Designing a minibinder against an HNH nuclease domain-containing protein from Bacillota

Target sequence: MFDFDIYCLPNEKWKDIPDYEGIYQASTLGRIRTVDNKITQSTRHGTRMWRGRILKNKTKIPDKSGYKVTLWKNKKAIDYLVARLVCATFYGKNDNMTVNHKNGNRFDNRIDNLEWLSLADNVKHAFNNDLAYQEKITLKNNGNIFQFRSMAQASIFLKRNKGYVSGRLKENKDIKDINGEVYEVIGF

Starting binder: SIERILDEIDDHLSKSDAVEAMMAAEIDQIEEDYKKEYDAAEEAGDEDLGLEVVYAEEDALAEYQEVVAAKEEMMQDQMNILVAKLQ

All structures and binding effects described here were predicted by computer, and none was measured.

1. The first mutation was V83L, near the end of the binder's second helix, where valine rested against the target's K159. It was predicted to be tolerated, with no real gain, and the starting binder remained the best design so far. The leucine only grazed the target's I145 and Q147, so the extra carbon apparently found no pocket to fill.

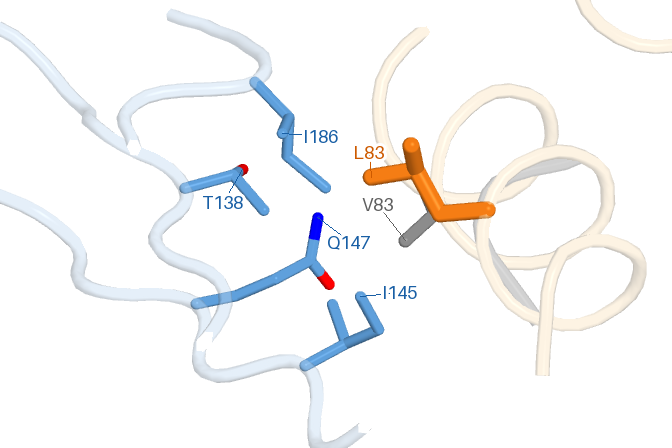
V83L near target T138, I145, Q147 and I186, with the old binder overlaid on the new pose, the old side chain in gray, the new one in orange and target residues in blue. These views use one predicted model apiece and draw its polar contacts as dashes; the text counts only contacts that most of the models share.

2. D48W changed a second-helix aspartate that hydrogen-bonded to target T40 and lay against target S42, R48 and W50. The predicted effect was neutral, and the mutation was not kept. Tryptophan gave up the hydrogen bond but leaned on the target's H45, R48 and W50. Its broad ring may have made up in packing what was lost in polar contact.

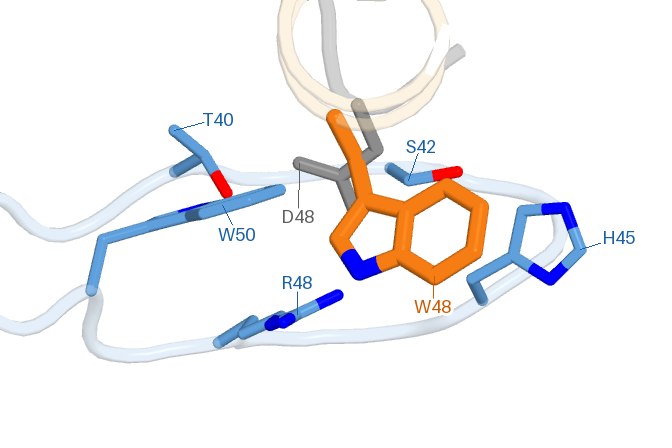
D48W with target residues T40, S42, H45, R48 and W50.

3. In the first helix, A24P replaced an alanine that sat against the target's I61. This mutant was predicted to bind less well than the starting binder and was dropped. The proline touched target P62 instead, and binder I27 and V68 also lost hold of I61. Proline lacks the backbone NH that a helix needs for hydrogen bonding, so it probably disturbed the small hydrophobic cluster around that target residue.

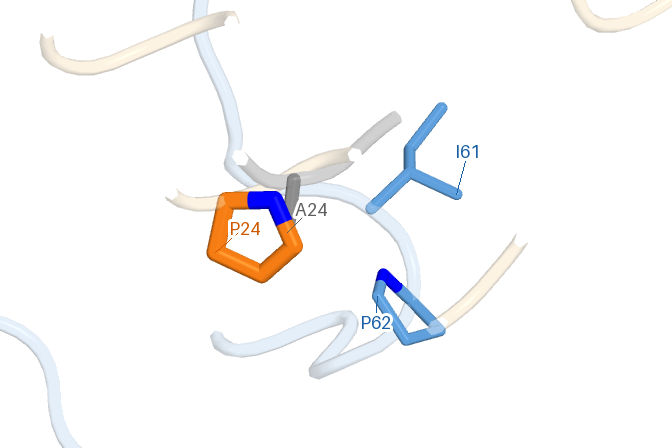
A24P beside the target's I61 and P62.

4. L51E placed a carboxylate in the second helix, where leucine packed against two target tryptophans, W50 and W72. The predicted effect was negative, and the starting binder stayed ahead. Glutamate formed a salt bridge with target K38 and still touched W50, but no longer reached W72. Binder V54 also left target T70, and binder D59 lost its salt bridge to target R53. One new ion pair was probably poor payment for removing a hydrophobic side chain from between aromatic rings.

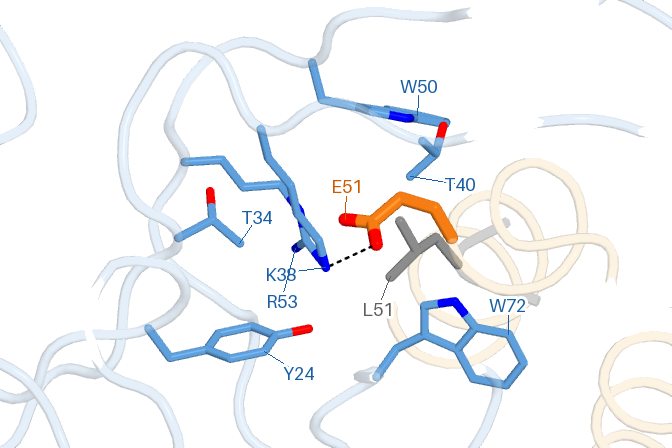
L51E among target residues Y24, T34, K38, T40, W50, R53 and W72.

5. One helical turn further along, V54T altered a valine in contact with the target's T70. The mutation was predicted to be advantageous, and this mutant became the best design so far. Threonine kept the T70 contact and added a hydrogen bond to target W72, while binder Y38 and E47 also settled against that tryptophan. Threonine has nearly the shape of valine, with a hydroxyl in place of one methyl, so it likely gained a polar partner without spoiling the fit.

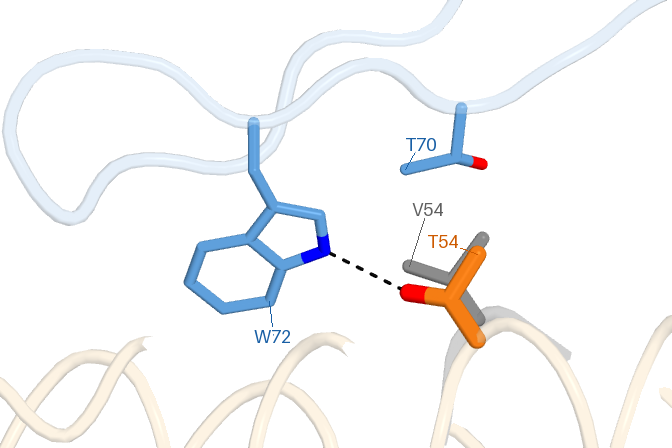
V54T with the target's T70 and W72.

6. E58K, made on the V54T design, reversed a charge in the second helix. The original glutamate formed a salt bridge with target R53, packed against target L55 and K56, and hydrogen-bonded to the K56 backbone. The predicted effect was strongly negative, and the mutant was discarded. It could not be placed reliably on the target, so its contacts were unknown. A lysine would presumably forfeit the carboxylate's interactions and be repelled by R53 and K56.

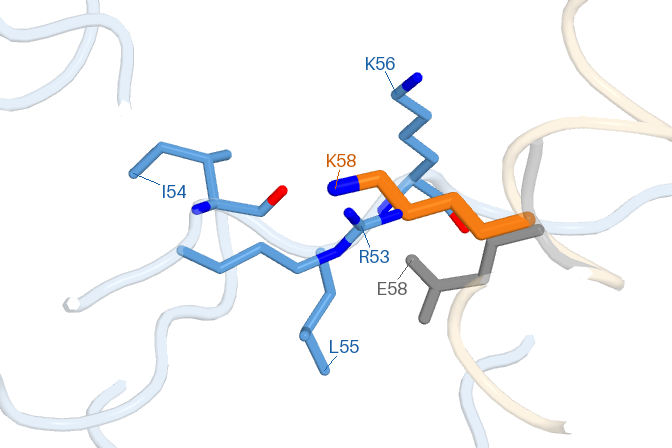
E58K, overlaid on the earlier design's pose, with target R53, I54, L55 and K56.

7. E47K swapped the charge at the start of the second helix, where glutamate paired with target K38 and lay against target W72 in the best design so far. It was predicted to be severely damaging and was not retained. No trustworthy arrangement of the complex emerged. Losing the salt bridge was a plausible cause, perhaps compounded by putting a positive charge near the target's K38 and K75.

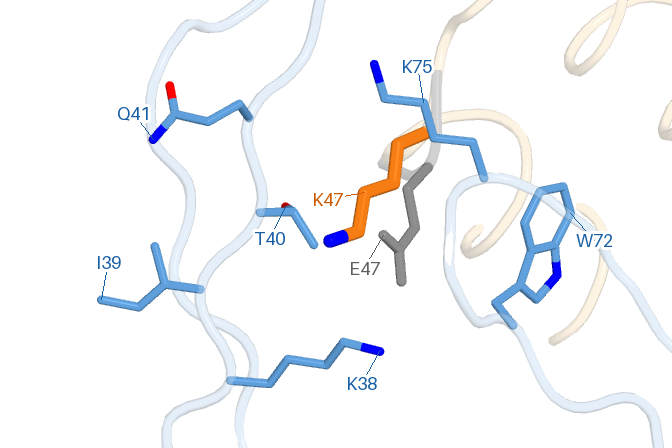
E47K, overlaid on the earlier design's pose, with target K38, I39, T40, Q41, W72 and K75.

8. The next mutant carried E20M, at a first-helix glutamate that only brushed the target's I61. Predicted binding was essentially unchanged, and V54T alone remained the best design so far. Methionine did pack against I61, as suits a flexible hydrophobic side chain, but this added contact apparently counted for little.

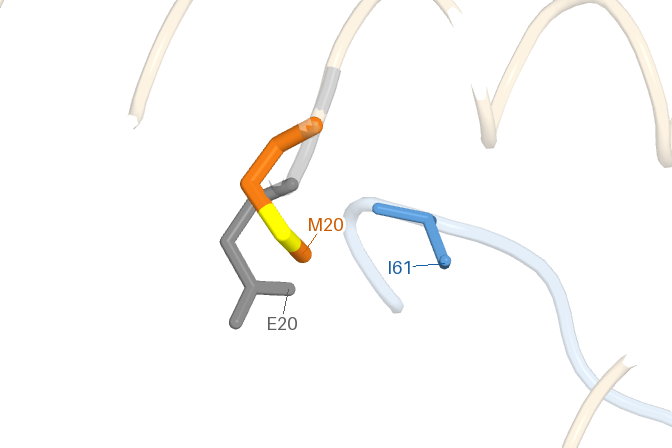
E20M next to the target's I61.

9. E47V exchanged the glutamate that contacted target K38 and W72 for a small, uncharged, branched residue. The predicted effect was strongly negative, so the glutamate stayed. As with lysine, the binder's position on the target was too uncertain to interpret. Since valine brought no positive charge, repulsion alone could not explain both mutants. Their shared loss of the carboxylate suggested that the glutamate itself mattered.

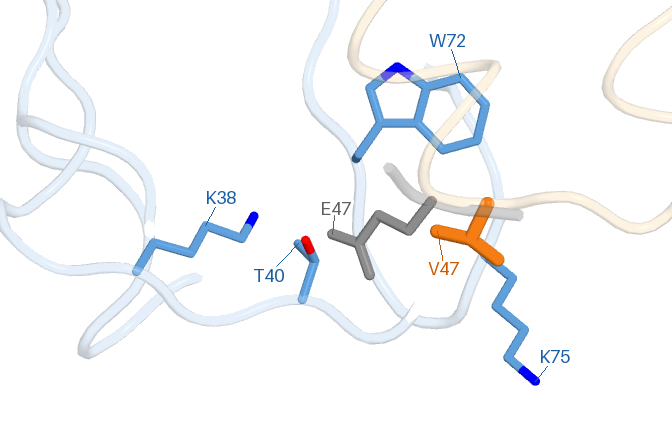
E47V, overlaid on the earlier design's pose, with target K38, T40, W72 and K75.

10. T54L put a larger, purely hydrophobic residue in place of the threonine that touched target T70 and hydrogen-bonded to target W72. This was predicted to be damaging, and threonine was retained. Leucine contacted target T70, W72 and A77, but the hydrogen bond disappeared and the binder shifted. Binder E47 lost its salt bridge to target K38, and binder E42 lost its contacts with target W72 and the A77 backbone. Taken together, valine, threonine and leucine suggested that this site preferred a compact side chain with a hydroxyl.

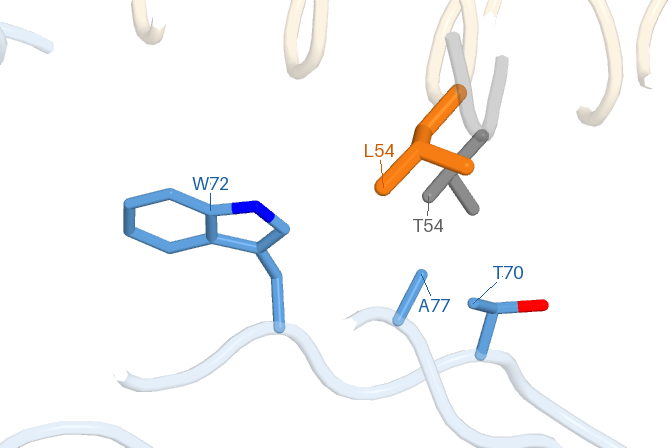
T54L with target residues T70, W72 and A77.

11. With E58S, a short, neutral side chain replaced the glutamate that engaged target R53, L55 and K56. The predicted effect was negative, though milder than that of lysine, and the mutant was set aside. Serine touched only K56, with neither the salt bridge nor the backbone hydrogen bond, and neighbouring binder D59 also lost its pairing with R53. The two mutants at this position fitted one reading: removing the acid was costly, and reversing its charge cost more.

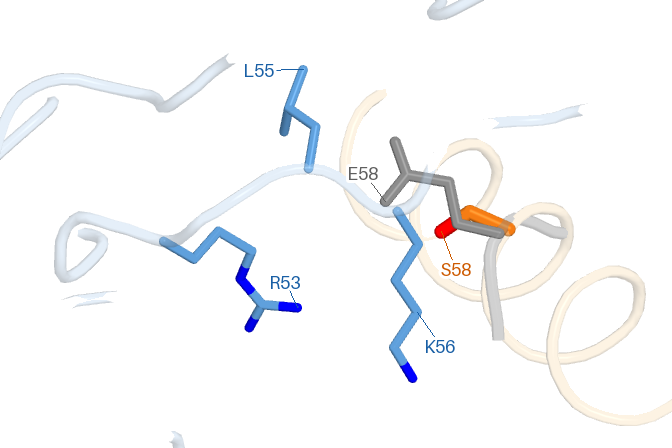
E58S facing the target's R53, L55 and K56.

12. Y38R changed a first-helix tyrosine that lay against the target's T70 and W72. The predicted effect was positive, and Y38R/V54T became the best design so far. Arginine preserved both contacts, reached target A77 and formed a salt bridge with target D79. Its long side chain could probably do the tyrosine's packing while delivering a charge to an acidic partner. That benefit seemed to outweigh the proximity of the target's positively charged K58.

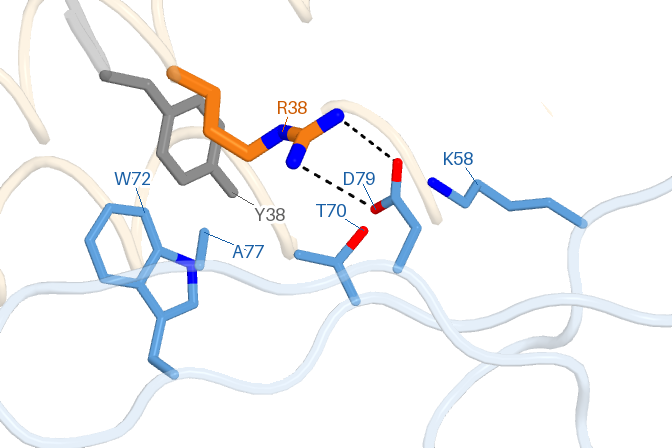
Y38R with target residues K58, T70, W72, A77 and D79.

13. L51E was then made on the Y38R/V54T design, in which the leucine packed against target K38, W50 and W72. The mutation was again predicted to be damaging and was not carried forward. Glutamate hydrogen-bonded to target Y24, paired with K38 and touched W50, but lost W72. The salt bridges from binder E47 to target K38 and from binder D59 to target R53 both disappeared. The new acid may simply have taken K38 from E47, while giving up the leucine's hydrophobic packing.

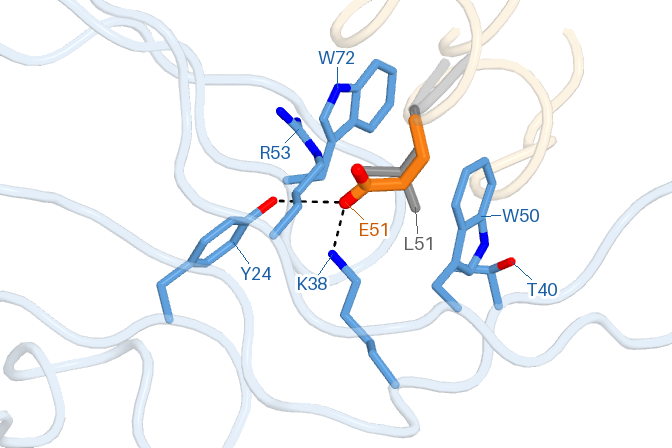
L51E among target residues Y24, K38, T40, W50, R53 and W72.

14. At the binder's C-terminus, Q87I replaced a glutamine that made only glancing contact with target I145. The predicted effect was negligible, and the best design so far stood. Isoleucine found no lasting partner on the target, probably because the chain end was too loosely placed to bury it.

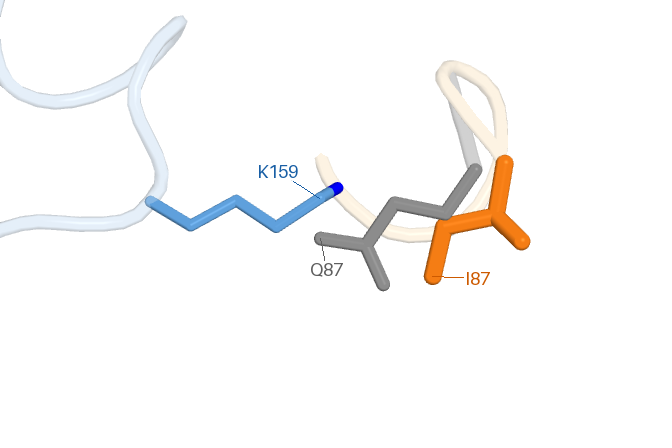
Q87I near the target's K159, with the old binder overlaid on the new pose.

15. S16M lengthened a first-helix serine that just reached the target's R149. The mutant was predicted to bind about as well as Y38R/V54T and did not replace it. Methionine made no consistent contact with the target, suggesting that this position lay outside the useful interface.

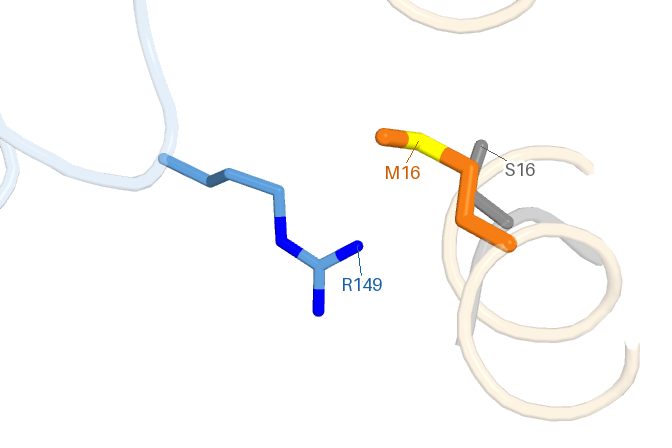
S16M near the target's R149.

16. L49F introduced an aromatic ring in the second helix, where leucine lightly touched the target's R44. It was predicted to be tolerated but offered no advantage, so leucine stayed. Phenylalanine also only skimmed R44. Aromatic rings can stack against arginine, but this one apparently lay too far toward the edge to benefit.

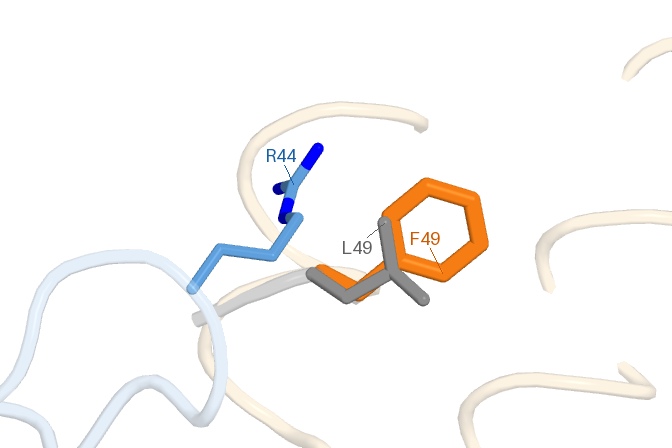
L49F beside the target's R44.

The best design overall was Y38R/V54T, which was predicted to bind far better than the starting binder, with a confidently modelled interface.

Final binder: SIERILDEIDDHLSKSDAVEAMMAAEIDQIEEDYKKERDAAEEAGDEDLGLEVTYAEEDALAEYQEVVAAKEEMMQDQMNILVAKLQ

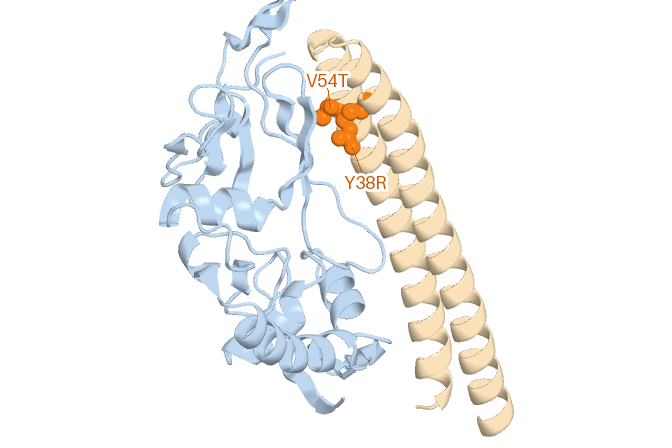
The whole final complex, with the target in pale blue, the binder in pale orange and the side chains changed from the start, R38 and T54, as orange spheres.

Against this target, the predictions favored acids facing its basic residues and well-fitted packing around its W50 and W72. Binder positions 47 and 58 were best left as glutamate, paired with target K38 and R53 respectively. Position 51 preferred hydrophobic leucine to an acid between the tryptophans. Position 54 did best with a compact threonine that hydrogen-bonded to target W72, and position 38 with an arginine that packed there and reached target D79. Binder D28, E31, E52, E57 and D59 formed further salt bridges in the model, although their importance was not tested.

The predictions argued against removing or reversing the charges at binder positions 47 and 58, placing an acid at 51, enlarging 54 to leucine, or putting proline at 24, where the first helix met target I61. Position 48 accepted either aspartate or tryptophan, and the hydrophobic replacements at the peripheral positions 16, 20, 49, 83 and 87 brought no predicted gain.